A binder for the cyclic nucleotide-binding domain-containing protein faces a chemically mixed surface. The site is largely helical, with aliphatic and aromatic side chains lying among polar and charged ones. Covering nonpolar groups releases ordered water, but covering polar groups costs energy unless their hydrogen bonds are replaced.

The target sequence is: MIYEQLRDYIKGRIEVSDESLNTILSYFKPLKHAKNELLVSAGQTSQHTYFVGKGCLRIYYINEEGKDVTRYIAFENQIATALVSFITKAPSAEYIQVIEKSELLYISHEDFNHLLQIVPEWLQFYCRYLERAYVNNTNRLMSFTTMDARERYQLLLKINPTIVKRLPNKIVASYINVSQETLSRLKSKV

The starting design, an 86-residue minibinder, is: GDSDFSEFYSKEEGKAFQENLLEAIEEAIKNGIFKEELISARDYLRELLKDGHYDAFIALGILVVVLRALGNPEEKAAFLRKLFKS

Here is the predicted structure of the unmutated complex.
Amino acid sequence: MIYEQLRDYIKGRIEVSDESLNTILSYFKPLKHAKNELLVSAGQTSQHTYFVGKGCLRIYYINEEGKDVTRYIAFENQIATALVSFITKAPSAEYIQVIEKSELLYISHEDFNHLLQIVPEWLQFYCRYLERAYVNNTNRLMSFTTMDARERYQLLLKINPTIVKRLPNKIVASYINVSQETLSRLKSKV
Amino acid sequence: GDSDFSEFYSKEEGKAFQENLLEAIEEAIKNGIFKEELISARDYLRELLKDGHYDAFIALGILVVVLRALGNPEEKAAFLRKLFKS
């Protein structure tokens, strides 16, 4: 089941042979985690990239005011990694938290890099992944600098209502960078 | 409103990313890849590092530009091999 999910995910993003897919999938290992477990803590180097078969991961950091701020949420059929720490081996400023009981696949940094060298389709996949990550980060940063709290909430409802519908208010507030009190007021408008 | 914006990545992460990128770009140029995008990225990264302007998001953008400028898979793979090993 989960390996077929990863197969479909990759096939949906690049042209790839079945042989190359089988090779890529052979480097991914299964992992199960309970709610609230940390896969990466700030100060640690991120050694893995994760794929979500069931459940949900979030990537967050603690800002200078001590407030929890969510950068990214990965539901089923999505990838999560502490991207910059994974690329650089520098200590991560981010946490990766399991926020629902999850079934995952993971790949080590060593195996990830090996695939980049031997499977041309994996290289193509990663180049496209980096482009998407850049665009997504740009859009997120622009929303924080150009929109107020109400506008960010309305945008979230439009582009990813599953976050609001599925996740606790604490995490939703953290995702659009508002207080829970502000989120409650925004939600009370129906 | 109720929220102030924070950087997604630390200055430490930004510095490391920029340094690793610069090393990989300089290697590519040393090996004969004389593309305008790489030369511009090299000069920009040198300026950022000299000024202490560390930003992982800027580094990510530069990486995307450089990978697009590298025309063939062998150049991209070699670049990433160097980037990941730095």

All structures and binding effects here are model predictions, and experiments might show something different. Each design is made from, and compared with, the best one so far, called the reference. Initially this is the starting design.

## Design 1: S3Y

Ser3 lies in the binder's N-terminal loop and has no lasting contact with the target. The binder bearing S3Y is predicted to underperform the reference. Tyr3 rests against target Leu141 and Phe144, while binder Phe8 loses target Phe144 and binder Val64 loses target Leu130. The new ring may compete for a surface that is already covered.

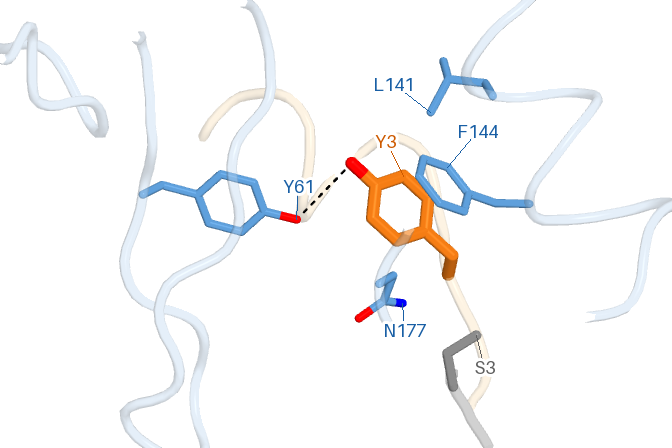
S3Y near target Tyr61, Leu141, Phe144 and Asn177, with the old binder laid onto the new pose, the old side chain gray, the new one orange and target residues blue. Throughout, dashed lines are the polar contacts of just the one model drawn; the description keeps to bonds found in a majority of the models.

## Design 2: G61P

Gly61, in binder helix 3, only grazes target Tyr134. With G61P, the modelled hold on the target loosens sharply, and no reliable bound arrangement emerges. Proline lacks the amide hydrogen needed for helical hydrogen bonding, so it probably distorts a helix that runs along the interface.

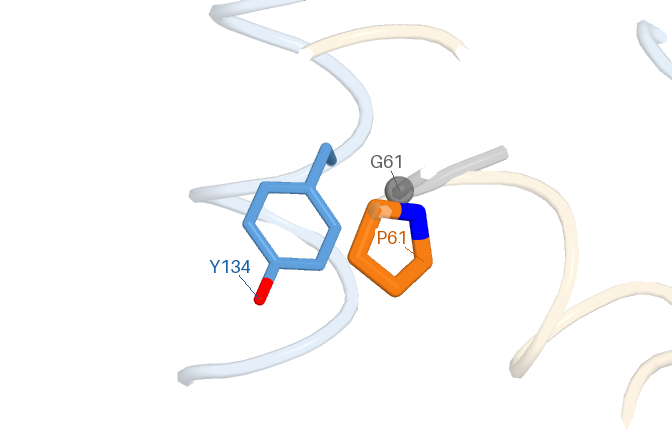
G61P beside target Tyr134.

## Design 3: V64R

Val64, also in helix 3, sits against target Leu130 and Glu131. In this binder, V64R greatly reduces predicted binding. Arg64 leaves both partners and lies against target Tyr134. Although a glutamate is nearby, no salt bridge to it appears from Arg64, and the long, charged chain seems a poor fit for the space that valine fills.

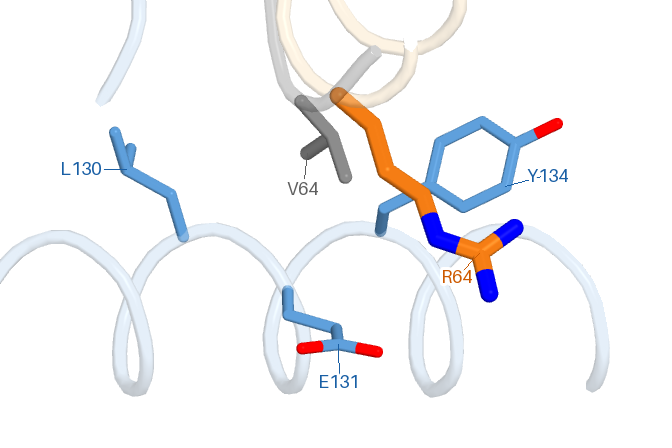
V64R with target Leu130, Glu131 and Tyr134.

## Design 4: F84V

Phe84, in binder helix 4, nestles among target Phe86, Ile87, His109, Asn113, Leu116 and Tyr126. The binder bearing F84V is expected to bind less well than the reference. The new valine reaches only His109 and Asn113, and among other shifts, binder Leu80 loses target Leu116. Valine is probably too short to reach the nonpolar lining of this pocket.

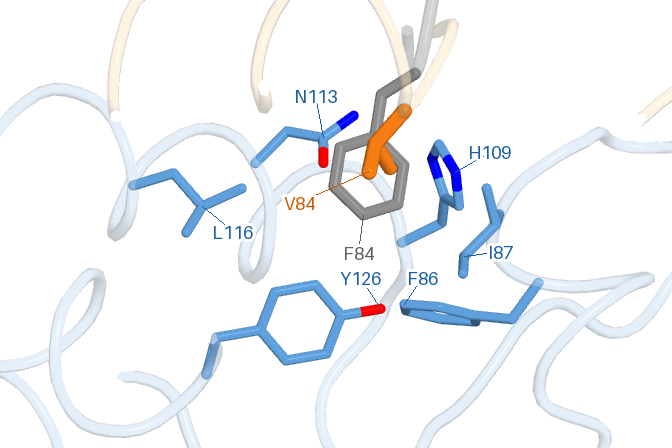
F84V among target Phe86, Ile87, His109, Asn113, Leu116 and Tyr126.

## Design 5: K76M

Lys76, in helix 4, leans on target Leu123. With K76M, the computed hold on the target is essentially unchanged, and the mutation is not kept. Met76 retains Leu123 and adds target Cys127. The hydrocarbon portion of lysine may already supply most of the useful packing here.

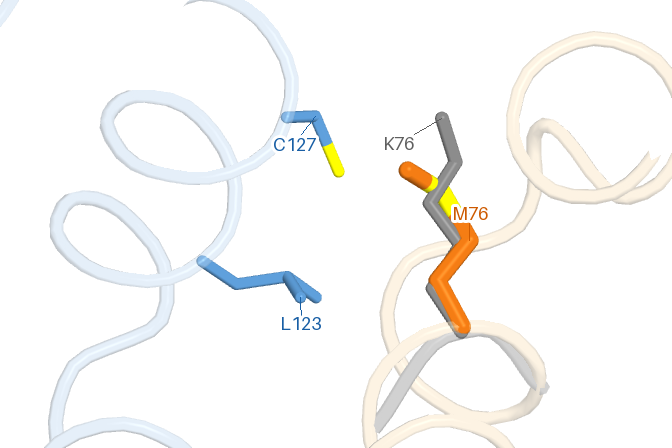
K76M with target Leu123 and Cys127.

## Design 6: V64Q

This mutation puts a neutral amide in place of binder Val64, which contacts target Leu130 and Glu131. V64Q is predicted to reduce binding severely. Like arginine, glutamine ends up against target Tyr134. Binder Leu63 also loses target Leu130, while binder Glu7 gains target Tyr61. Since charged and neutral replacements both fare badly, the likely problem is length or polarity more than charge alone.

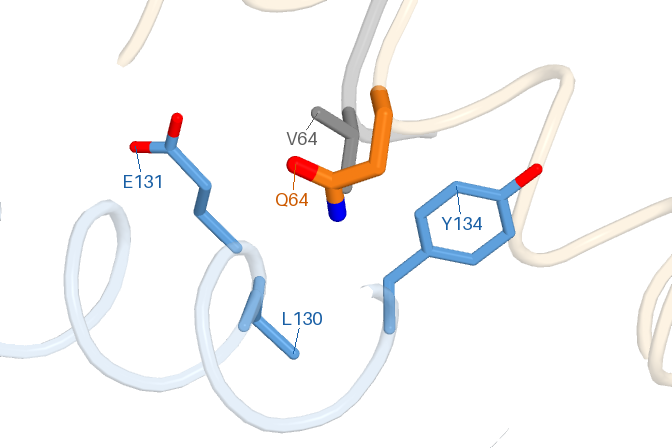
V64Q with target Leu130, Glu131 and Tyr134.

## Design 7: L83W

The binder's Leu83, in helix 4, touches target Ile87. The binder bearing L83W falls far below the reference in the predictions. It cannot be placed on the target with confidence, so its contacts offer no explanation. One possibility is that the bulky indole does not fit where leucine does.

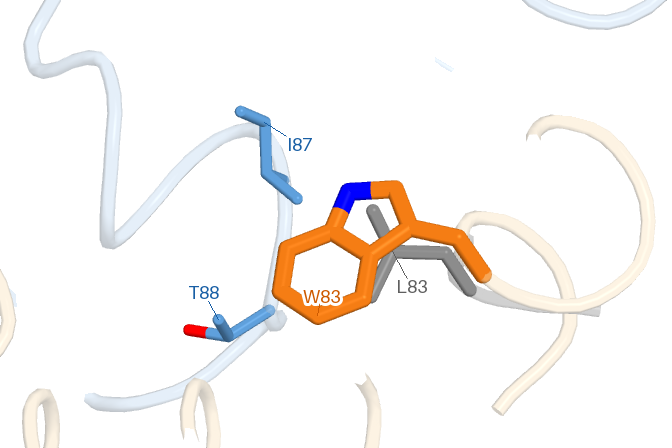
L83W near target Ile87 and Thr88.

## Design 8: F17Y

Phe17, in binder helix 1, covers target Val84, Ile87 and Thr88. With F17Y, the predicted hold loosens greatly, and the binder's position becomes uncertain. The only addition is a hydroxyl group, which suggests that the ring occupies a snug, largely nonpolar space with no room or partner for it.

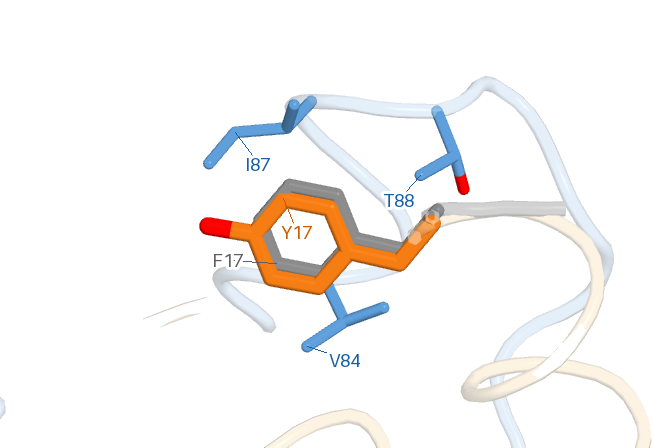
F17Y with target Val84, Ile87 and Thr88.

## Design 9: S3D

Here binder Ser3, which has no steady partner on the target, gives way to an acidic residue. S3D reduces computed binding. Asp3 finds no steady partner either, and binder Val64 loses target Leu130. The contacts do not explain this result well.

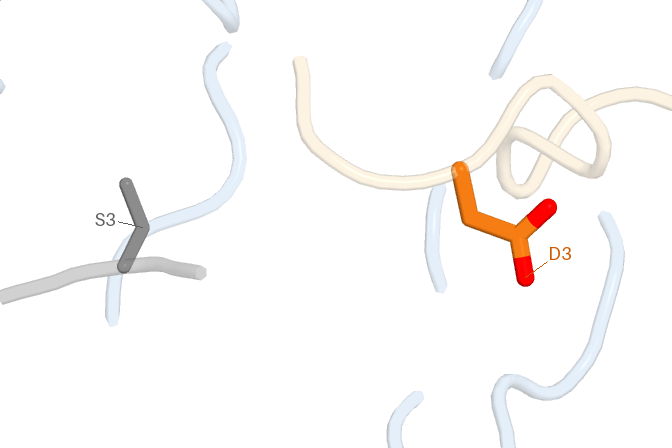
S3D, with the old binder laid onto the new pose and no target residue close enough to be drawn.

## Design 10: F17D

This mutation removes the binder's Phe17 ring from target Val84, Ile87 and Thr88 and substitutes a small carboxylate. The binder bearing F17D is predicted to underperform the reference by a wide margin, and it yields no trustworthy complex. Aspartate presumably gives up packing and resists burial. Together with F17Y, this points to a need for both the shape and the nonpolar character of phenylalanine.

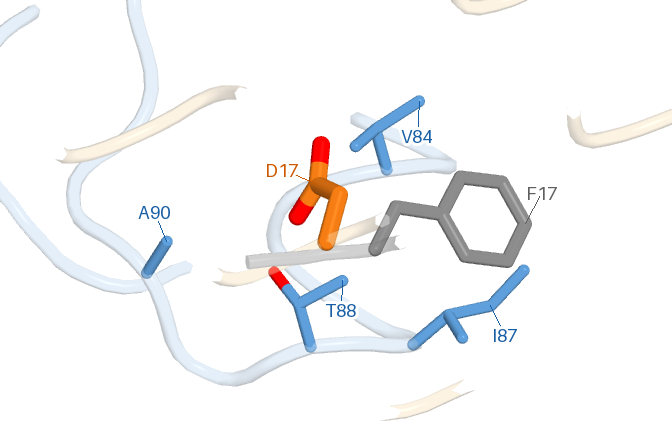
F17D laid onto the earlier design's pose, with target Val84, Ile87, Thr88 and Ala90.

## Design 11: F84M

Binder Phe84 occupies the pocket formed by target Phe86, Ile87, His109, Asn113, Leu116 and Tyr126. With F84M, the modelled hold tightens, and this design becomes the reference. Met84 gives up Leu116 but still reaches Phe86, Ile87, Asn113 and Tyr126, and it makes a backbone hydrogen bond to His109. Methionine plausibly combines the reach that valine lacks with more flexibility than a ring allows.

Contacts also shift elsewhere. Binder Leu60 gains target Ala133, binder Glu7 forms a backbone hydrogen bond to target Tyr61, and binder Glu13 approaches the like-charged target Glu94. Binder Val64 and Leu67 lose target Leu130 and Cys127, respectively, so the benefit may not be purely local.

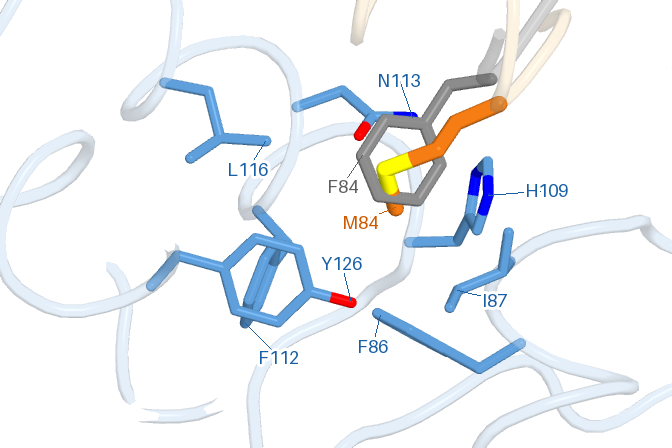
F84M among target Phe86, Ile87, His109, Phe112, Asn113, Leu116 and Tyr126.

## Design 12: N20K

Asn20, in helix 1 of the new reference, hydrogen-bonds to the backbone of target Thr88. In this binder, N20K lowers predicted binding. Lys20 preserves that bond and also packs against Thr88, so the contacts do not account for the decline. Restraining a long, charged side chain may cost more than the added contact returns.

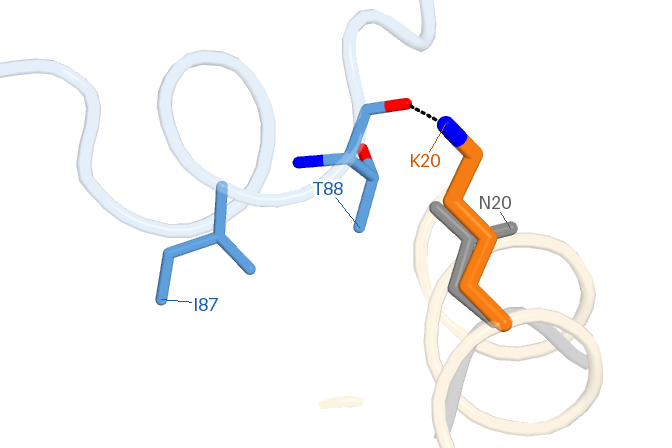
N20K beside target Ile87 and Thr88.

## Design 13: L63V

Leu63, in binder helix 3, presses against target Leu130. The binder bearing L63V is computed to underperform the reference. Val63 only brushes Leu130. Binder Leu67 and Leu80 gain packing, but binder Ala77 and Arg81 lose their hydrogen bonds to target Gln117, and binder Phe5 loses target Phe144. The shorter side chain probably leaves a gap that changes how the binder sits.

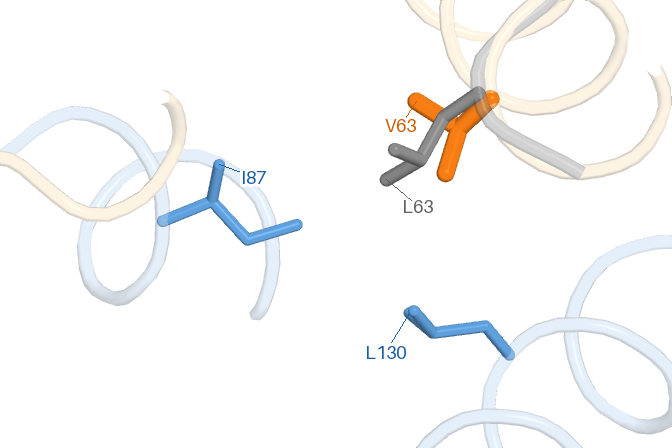
L63V with target Ile87 and Leu130.

## Design 14: P73Q

Pro73, in binder helix 4, makes only glancing contact with target Leu123. With P73Q, the predicted hold tightens, and the mutation joins F84M in the reference. Gln73 now packs against Leu123, probably because it reaches farther. The gain comes even though binder Glu7 loses its bond to target Tyr61 and binder Phe8 loses target Arg140 and Phe144.

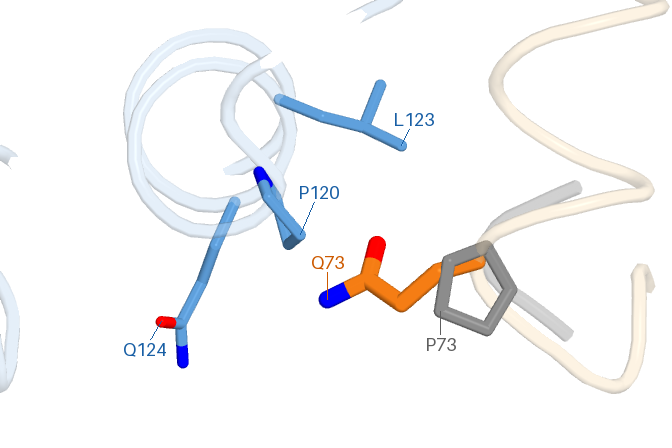
P73Q near target Pro120, Leu123 and Gln124.

## Design 15: F57D

Phe57, in binder helix 3, lies against target Tyr134, Asn137 and Thr138. In this binder, F57D boosts predicted binding and is carried into the reference. Asp57 hydrogen-bonds to Asn137 and touches target Leu141. Binder Phe8 recovers target Arg140 and Phe144, and binder Phe5 gains target Asn177. The contrast with F17D is instructive: here the target offers an amide that can donate a hydrogen bond, which probably makes a carboxylate more useful than a ring.

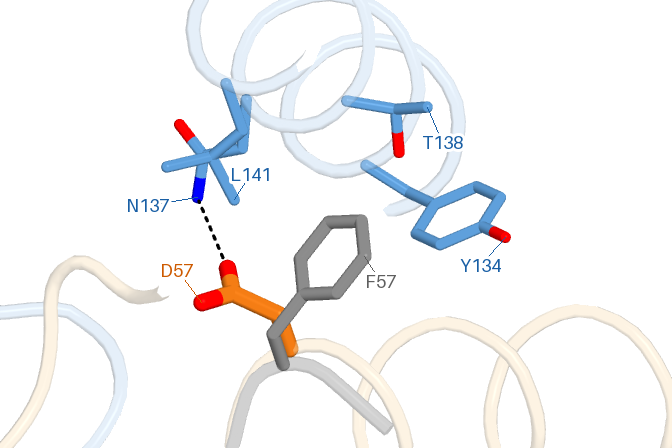
F57D with target Tyr134, Asn137, Thr138 and Leu141.

## Design 16: F34D

Phe34 sits in a binder loop and makes no persistent contact with the target. The binder bearing F34D is predicted to perform like the reference, which stays as it is. Asp34 also has no steady partner, the likely reason for the indifference. Binder Phe5 loses target Asn177 and binder Leu80 loses target Leu116, without evident cost.

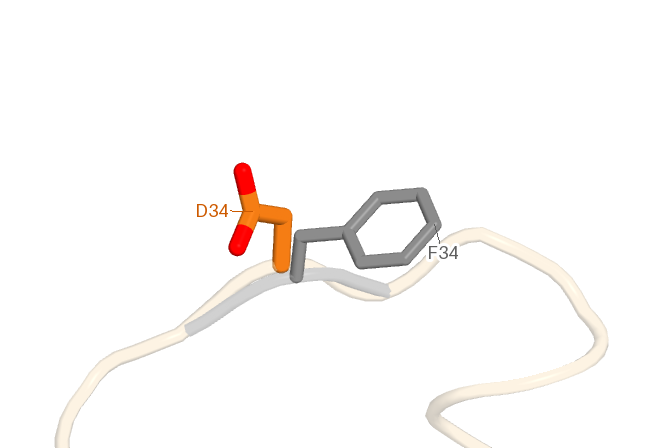
F34D, with no target residue close enough to be drawn.

## What the target favors

The best design is Design 15, which combines F84M, P73Q and F57D. It is predicted to bind far better than the starting design, and its interface is modelled with confidence.

Its sequence is: GDSDFSEFYSKEEGKAFQENLLEAIEEAIKNGIFKEELISARDYLRELLKDGHYDADIALGILVVVLRALGNQEEKAAFLRKLMKS

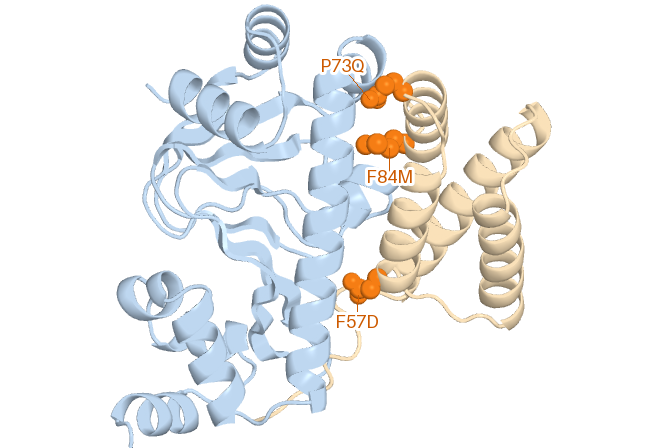
The whole final complex, with the target pale blue, the binder pale orange and the side chains that differ from the start as orange spheres.

The predictions favor a closely fitted nonpolar center. Binder Phe17 and Leu83 meet target Ile87, while binder Leu63 and the compact Val64 meet target Leu130. At binder position 84, flexible methionine suits the pocket around target Phe86 and Tyr126 better than phenylalanine or valine. The binder's aromatic Phe5, Phe8 and Tyr9 cover a further patch that includes target Arg71, Leu141 and Phe144, although no mutation tests them.

Polar side chains are favored at particular places: aspartate at binder position 57, bonded to target Asn137, glutamine at 73 against target Leu123, and asparagine over lysine at 20. The salt bridge from binder Arg68 to target Glu131 appears in both the starting and final models but is untested.

The predictions argue against proline within helix 3 at position 61, long polar chains at 64, a hydroxyl or carboxylate at 17, tryptophan at 83, shortening to valine at 63 or 84, and tyrosine or aspartate in place of Ser3. They favor matching each side chain's size and polarity to its own patch of the target over simply adding contacts.